# Substitutions in a minibinder against ribosomal protein eL18

The target is large ribosomal subunit protein eL18 from Candidatus Woesearchaeota archaeon.

Target sequence: MKPKTRKTDEGLLRLIRELKKTSNKENVNIWKAVAQNLEKPTRKRANVNLYKIDKYAKDNEYIIVPGKVLGVGEISKNINIAAYKFSDSAKSKVKNKMSIQELLRKNPKGNKTRIII

Starting binder sequence: QQQQGGQQQQEEQKRMKLMQQMMQEYLANDDDDDEAEEEQVERELKELMSPYANLVMKMWQQVKRQKRRQRKRKRKRKRKRKRKHQ

Predicted starting complex, target first:
Amino acid sequence: MKPKTRKTDEGLLRLIRELKKTSNKENVNIWKAVAQNLEKPTRKRANVNLYKIDKYAKDNEYIIVPGKVLGVGEISKNINIAAYKFSDSAKSKVKNKMSIQELLRKNPKGNKTRIII
Amino acid sequence: QQQQGGQQQQEEQKRMKLMQQMMQEYLANDDDDDEAEEEQVERELKELMSPYANLVMKMWQQVKRQKRRQRKRKRKRKRKRKRKHQ
Repeated sequence: MKPKTRKTDEGLLRLIRELKKTSNKENVNIWKAVAQNLEKPTRKRANVNLYKIDKYAKDNEYIIVPGKVLGVGEISKNINIAAYKFSDSAKSKVKNKMSIQELLRKNPKGNKTRIII
Repeated sequence: QQQQGGQQQQEEQKRMKLMQQMMQEYLANDDDDDEAEEEQVERELKELMSPYANLVMKMWQQVKRQKRRQRKRKRKRKRKRKRKHQ
């Protein structure tokens, strides 16, 4: 077993713990739901293309993808996207992107935030 | 002119462009868990291109074969590196 994947796993586990802690502290369910989705095996985690995000999102929302954002389609709405990973194509197409950890610290009460899977 | 007909052609072209992007993104993706990705791409392709299912599925099978060849080459390179390390 190589230690390289250990650092990646530690970061994910820390994020999951932080999400659950904030969910309890702020008494909101959204972060617990994000944590539960991130606890899934990689094979079962969300993989969401931009066209679906754009289809369901509303202007001035924070969007959480508890997994990877893929680059098919475009984002026409004024939204902020937080995800665990972004594909290289998605990174170039999304201007307002952040990590889930950044969103959690910025908006711990989860106002105007929703999960897209 | 009928506005309905023009919108339908534009939606078909948009869906075809998304289909092509989806196949290209799948080939470029270097993630380890390709089985779940294949299932998702297949669901999305069927959803997007229902009227053209036979043609799209033939194209998709060729894309899947190409991806499996990429994976085999990647695995063989990893095995060669392990043998040299020993």

Every structure and effect described here comes from computational prediction, and none has been confirmed by experiment.

## Step 1: N29R and L48N

With N29R and L48N in the binder, predicted affinity decreases, so the starting design remains the template, the best design so far on which each step builds. Both positions lie in loops. N29 hydrogen-bonds to target K68, and L48 rests against target Y51. The variant cannot be placed reliably on the target. Arginine may repel the lysine, and asparagine may cover the aromatic ring poorly, but their effects cannot be separated.

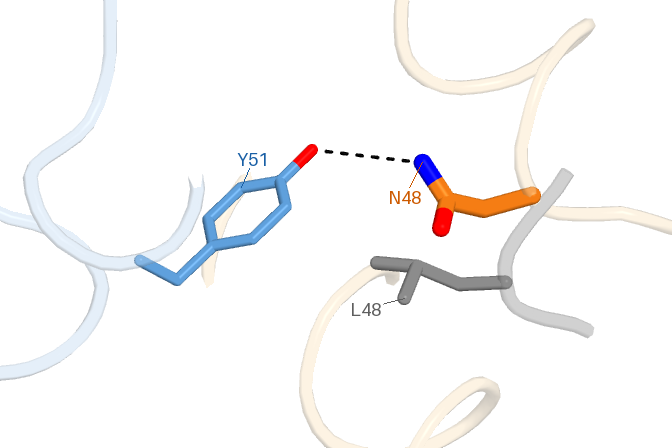
L48N beside target Y51, with the old side chain in gray, the new one in orange and the target in blue. In every panel, a dashed line is a polar contact in that particular model; only those that persist from model to model count as bonds in the text.

## Step 2: Q21E and E37Q

Predicted affinity increases with Q21E and E37Q, and both enter the template. In helix 1, Q21 lies against target V72 and hydrogen-bonds to the backbone of target G73. Glutamate, nearly identical in shape, keeps both contacts and adds a salt bridge to target K93. Position 37, in helix 2, makes no lasting contact before or after. The salt bridge is the likeliest explanation, although E37Q may contribute.

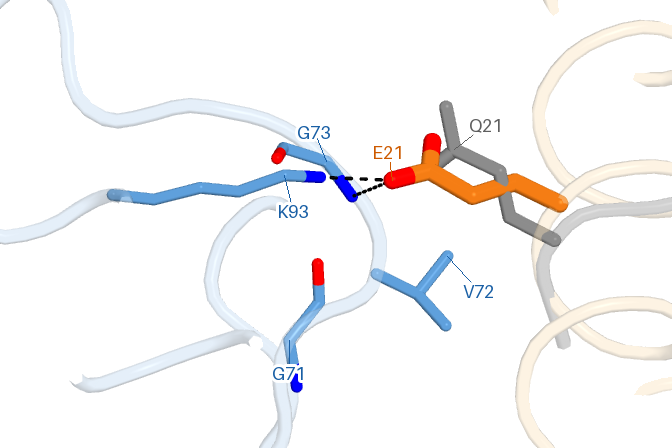
Q21E with target G71, V72, G73 and K93.

## Step 3: E21D and E39M

E21D with E39M decreases predicted affinity, and neither is kept. Aspartate still touches target V72 but loses the links to target G73 and K93, presumably because it is one methylene shorter. Binder Q40 also loses its hydrogen bond to the backbone of target N47. Neither residue at position 39, in helix 2, engages the target consistently, though that substitution may share in the cost.

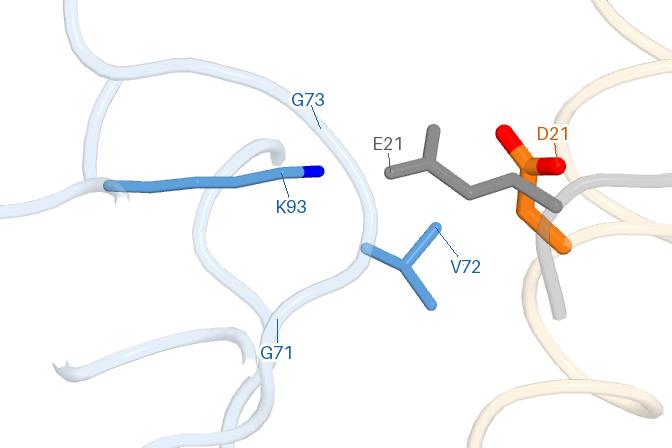
E21D with target G71, V72, G73 and K93.

## Step 4: V41A

V41A increases predicted affinity and is carried forward. This helix 2 position has no persistent target contact as valine or alanine, but its neighbors gain some: binder Q37 now meets target L70, and binder E44 settles against target Y51. A smaller side chain may let the helix seat more closely.

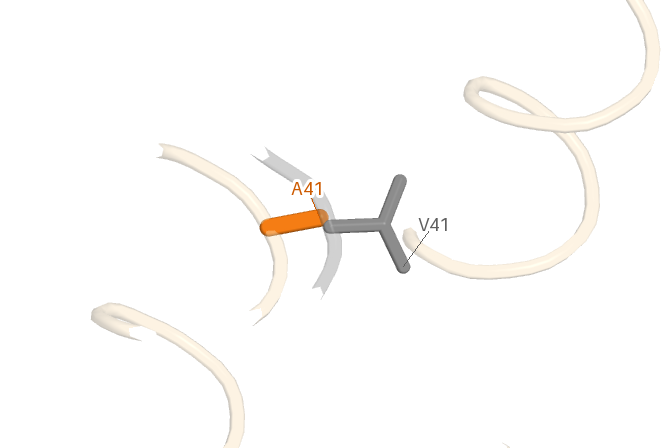
V41A, with no target residue near enough to be drawn.

## Step 5: E25H and A36V

When E25H and A36V are combined, predicted affinity decreases sharply, and the template stands. E25, in helix 1, lies against target L70 and V72 and hydrogen-bonds to the target's G71 backbone, S87 and S89. Histidine retains only the V72 contact, suggesting that its ring cannot replace a carboxylate among these partners. In helix 2, valine touches target R43 as A36 does. Binder N29 also loses its bond to target K68, and binder Q37 leaves target L70.

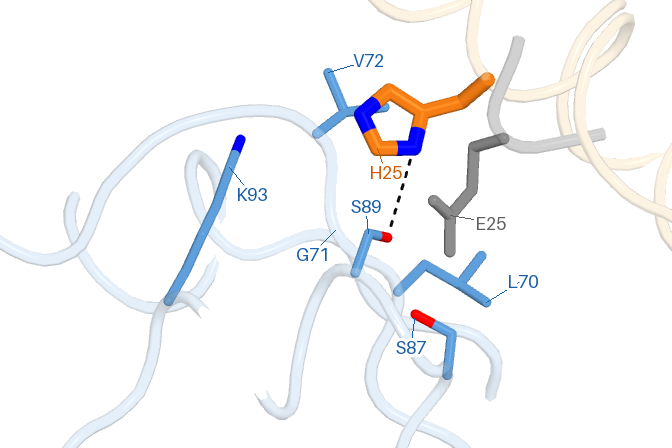
E25H with target L70, G71, V72, S87, S89 and K93.

## Step 6: E25M and E44P

E25M and E44P bring a large decrease in predicted affinity and are discarded. No dependable bound arrangement emerges. Methionine lacks the oxygens through which E25 hydrogen-bonds. Proline cannot reproduce the bonds from E44 to target N49 and Y51, and it may distort helix 2. Either substitution could account for the loss.

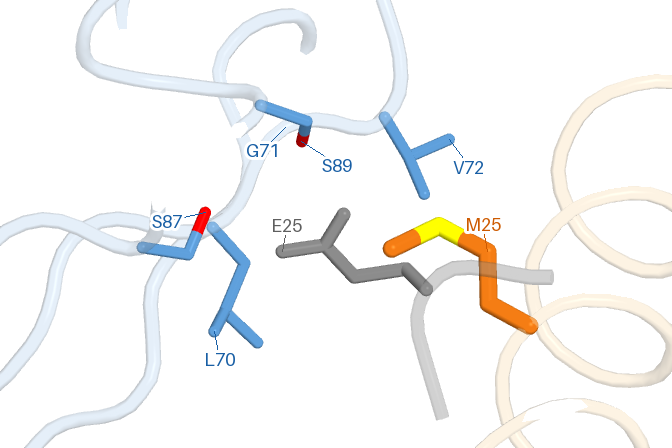
E25M with target L70, G71, V72, S87 and S89.

## Step 7: E39S

Predicted affinity decreases with E39S, so glutamate stays. E39 only grazes target R43, and serine makes no lasting contact. So faint a contact explains little, although charge attraction or the greater helix propensity of glutamate may matter.

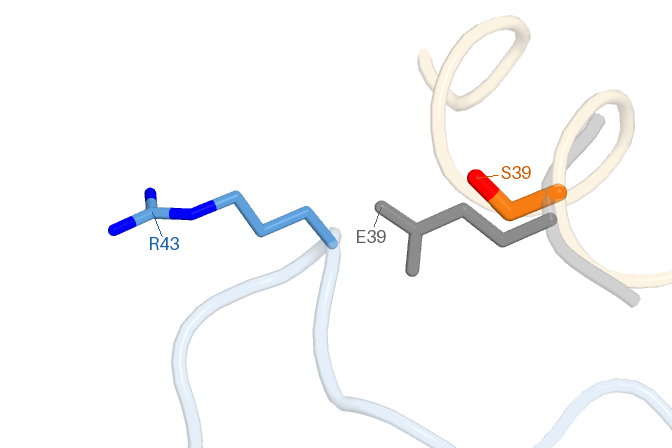
E39S near target R43.

## Step 8: D30E and M49P

Together, D30E and M49P increase predicted affinity, giving a new template. Neither loop position holds a contact with the target before or after, and binder A36 loses its contact with target R43. The contacts do not explain the gain. Altered loop geometry is possible, but neither substitution can be credited alone.

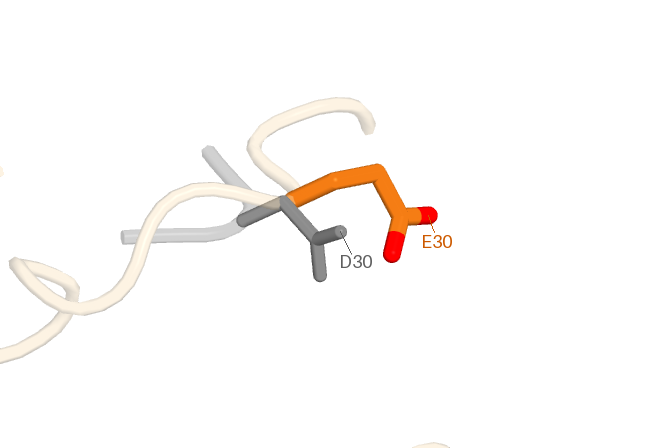
D30E, with no target residue close enough to appear.

## Step 9: A53S

A53S leaves predicted affinity essentially unchanged, and the template keeps alanine. Neither side chain engages the target from this site in helix 3, which is consistent with an added hydroxyl making little difference.

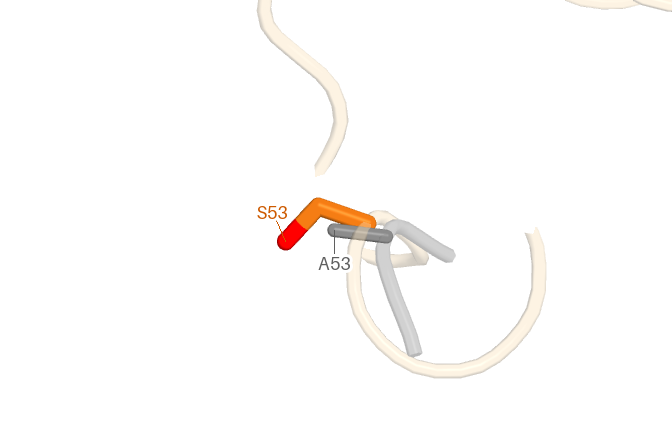
A53S, with no target residue within drawing range.

## Step 10: Q37W

After Q37W, predicted affinity decreases steeply, and the substitution is dropped. Q37 brushes target K68 and L70. Tryptophan lies more fully against L70, and binder A36 regains target R43. However, a salt bridge from binder D33 to target K68 disappears, as does the packing of binder E44 against target Y51. The bulky indole seems to gain its contact at the expense of the surrounding fit.

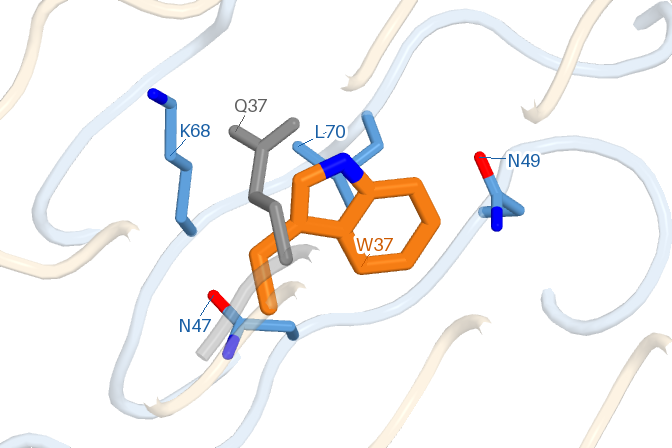
Q37W with target N47, N49, K68 and L70.

## Step 11: E21K

E21K greatly decreases predicted affinity and is not adopted. The variant has no reliable placement, so its contacts are unknown. E21 sits near the like-charged target E74, which might seem to invite a lysine, but it also pairs with target K93. Reversing the charge probably turns that more useful attraction into repulsion.

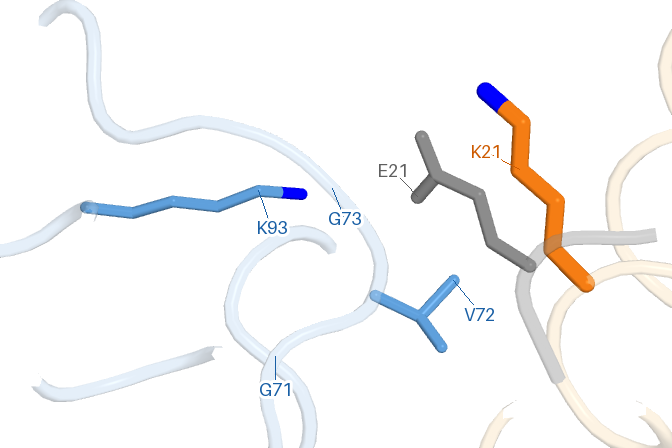
E21K with target G71, V72, G73 and K93.

## Step 12: E44W

A large decrease in predicted affinity follows E44W, leaving the template as it is. Like glutamate, tryptophan hydrogen-bonds to target Y51 and lies against it. It also reaches target V72, but gives up the bond to target N49. Elsewhere, binder M22, D33 and Q40 lose interactions with target Y51, K68 and N47, respectively. Added bulk on helix 2 again appears to unsettle the wider interface.

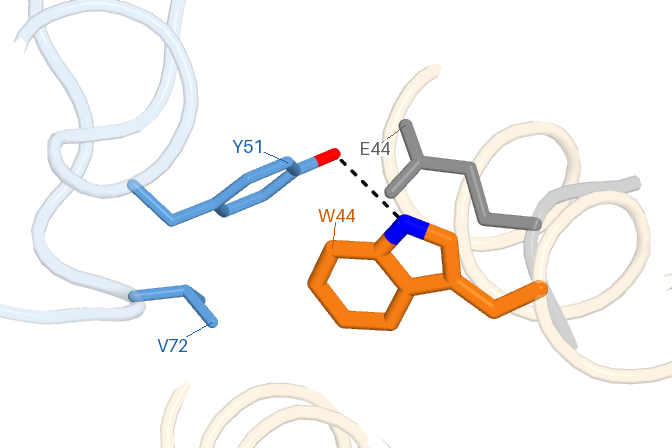
E44W with target Y51 and V72, the old binder superimposed on the new pose.

## Step 13: D31E

D31E decreases predicted affinity, and aspartate is retained. Either acid forms salt bridges from this loop to target K68 and K85. The longer glutamate, however, no longer nestles against K85, and binder N29 loses its hydrogen bond to target K68. The loop apparently depends on side-chain length as well as charge.

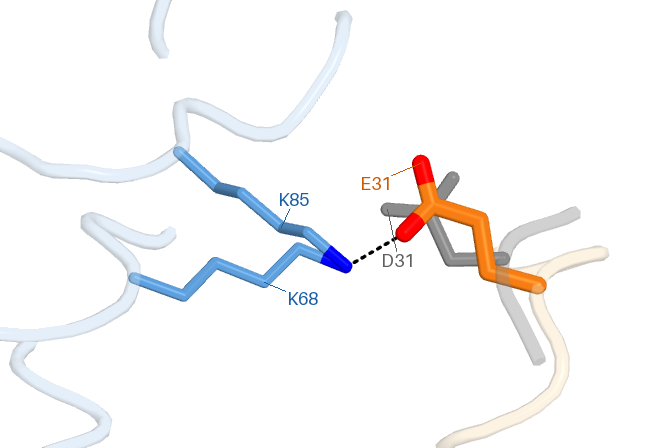
D31E with target K68 and K85.

## Step 14: E21N

With E21N, predicted affinity decreases sharply, and the template is unchanged. The binder's position on the target becomes uncertain. Asparagine lacks the charge that pairs E21 with target K93, and it is probably too short to reach the backbone of target G73.

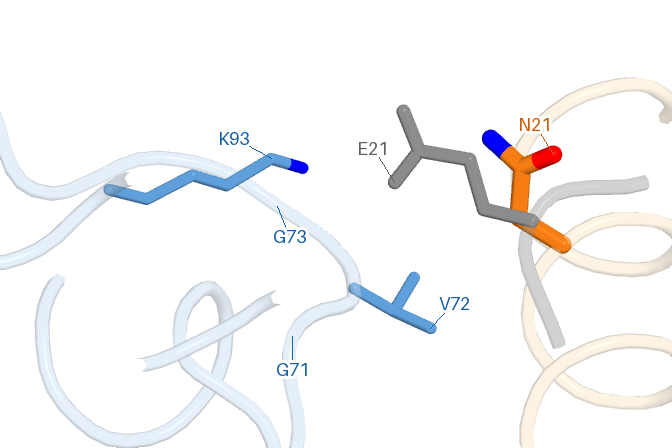
E21N with target G71, V72, G73 and K93.

## Step 15: K14Y

Predicted affinity increases with K14Y, which joins the template. K14, in helix 1, has no sustained target contact, whereas tyrosine lightly touches target Y51. It may extend the nonpolar cover that binder L18 and M22 give this ring, though so marginal a contact is at best a partial explanation.

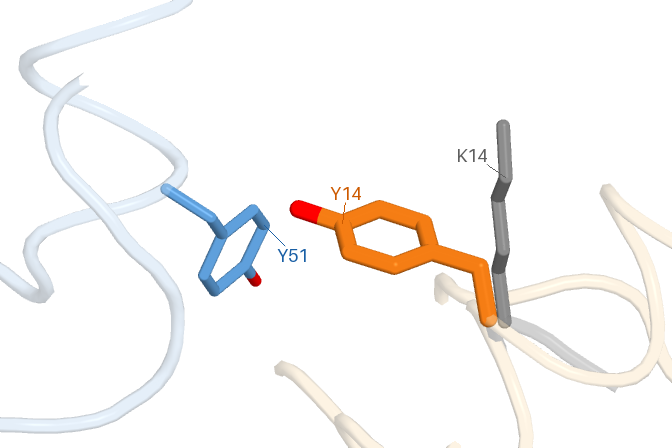
K14Y near target Y51.

## Step 16: M22F

M22F strongly decreases predicted affinity and is set aside. From helix 1, methionine spans target Y51 and V72, while phenylalanine contacts only V72. Binder E21 is no longer close to target E74, but any relief of repulsion fails to compensate. A flexible chain probably follows this surface better than a rigid ring.

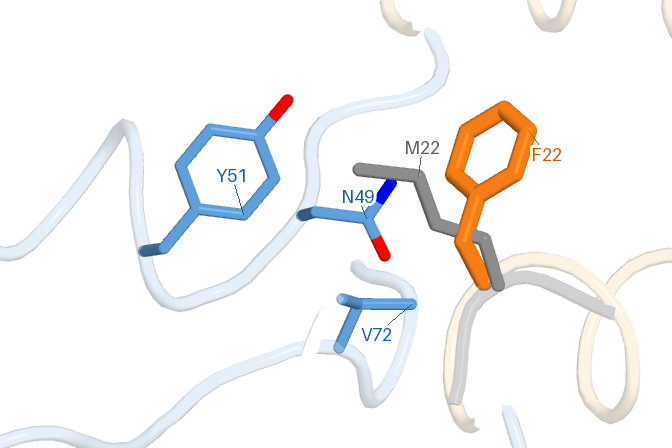
M22F with target N49, Y51 and V72.

## Step 17: N29Y

For N29Y, predicted affinity decreases, so the loop keeps asparagine. Tyrosine lies against target K68 and L70 but forfeits the hydrogen bond to K68, and binder D33 loses its salt bridge to the same lysine. Polar partners seem to suit this charged site better than aromatic surface does.

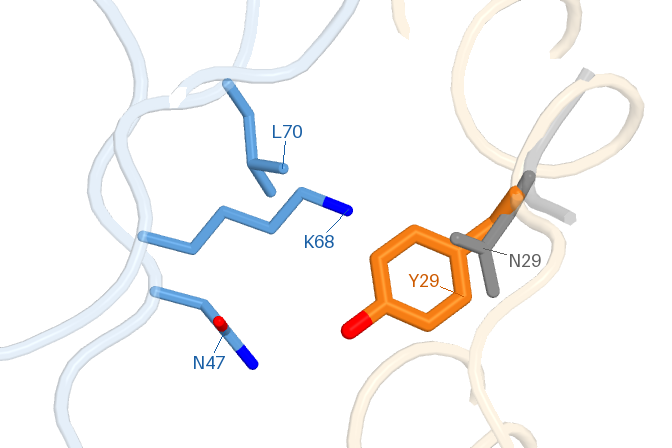
N29Y with target N47, K68 and L70.

## The final design

The best design is the template from step 15, carrying K14Y, Q21E, D30E, E37Q, V41A and M49P. Its predicted affinity is far higher than that of the starting design, and its interface is modelled with confidence.

Final binder sequence: QQQQGGQQQQEEQYRMKLMQEMMQEYLANEDDDDEAQEEQAERELKELPSPYANLVMKMWQQVKRQKRRQRKRKRKRKRKRKRKHQ

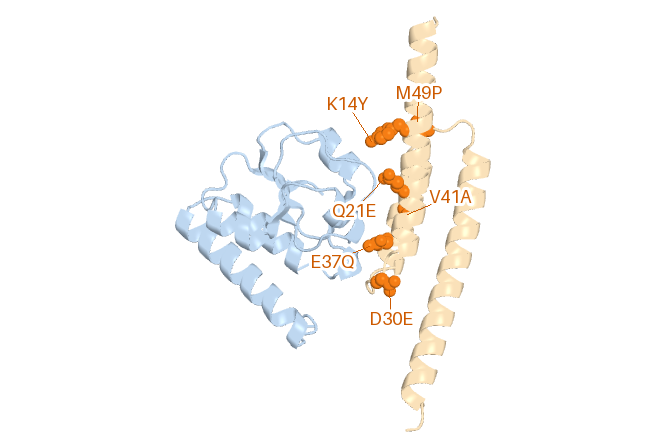
The whole final complex, with the target in pale blue, the binder in pale orange and side chains that differ from the start as orange spheres.

## What the target wants from a binder

The predictions favor a nonpolar patch surrounded by well-placed polar groups. Binder L18 and M22 cover target Y51 and V72, with methionine preferred to phenylalanine at 22 and tyrosine preferred to lysine at nearby 14.

Around this patch, glutamate is favored at binder position 21 for target G73 and K93, at 25 for target G71, S87 and S89, and at 44 for target N49 and Y51. The evidence for position 25 comes only from paired substitutions. In the binder loop, short polar or acidic side chains at N29, D31 and D33 meet target K68, with D31 also reaching target K85. Binder Q40 bonds to target N47 and binder E47 pairs with target K52, although these binder positions, like 18 and 33, are untested by substitution.

On binder helix 2, the predictions favor alanine over valine at 41 and glutamate over serine at 39. They weigh against shortening E21 or reversing its charge, lengthening D31, and placing large aromatic residues at binder positions 29, 37 or 44, where extra packing comes with the loss of hydrogen bonds or salt bridges.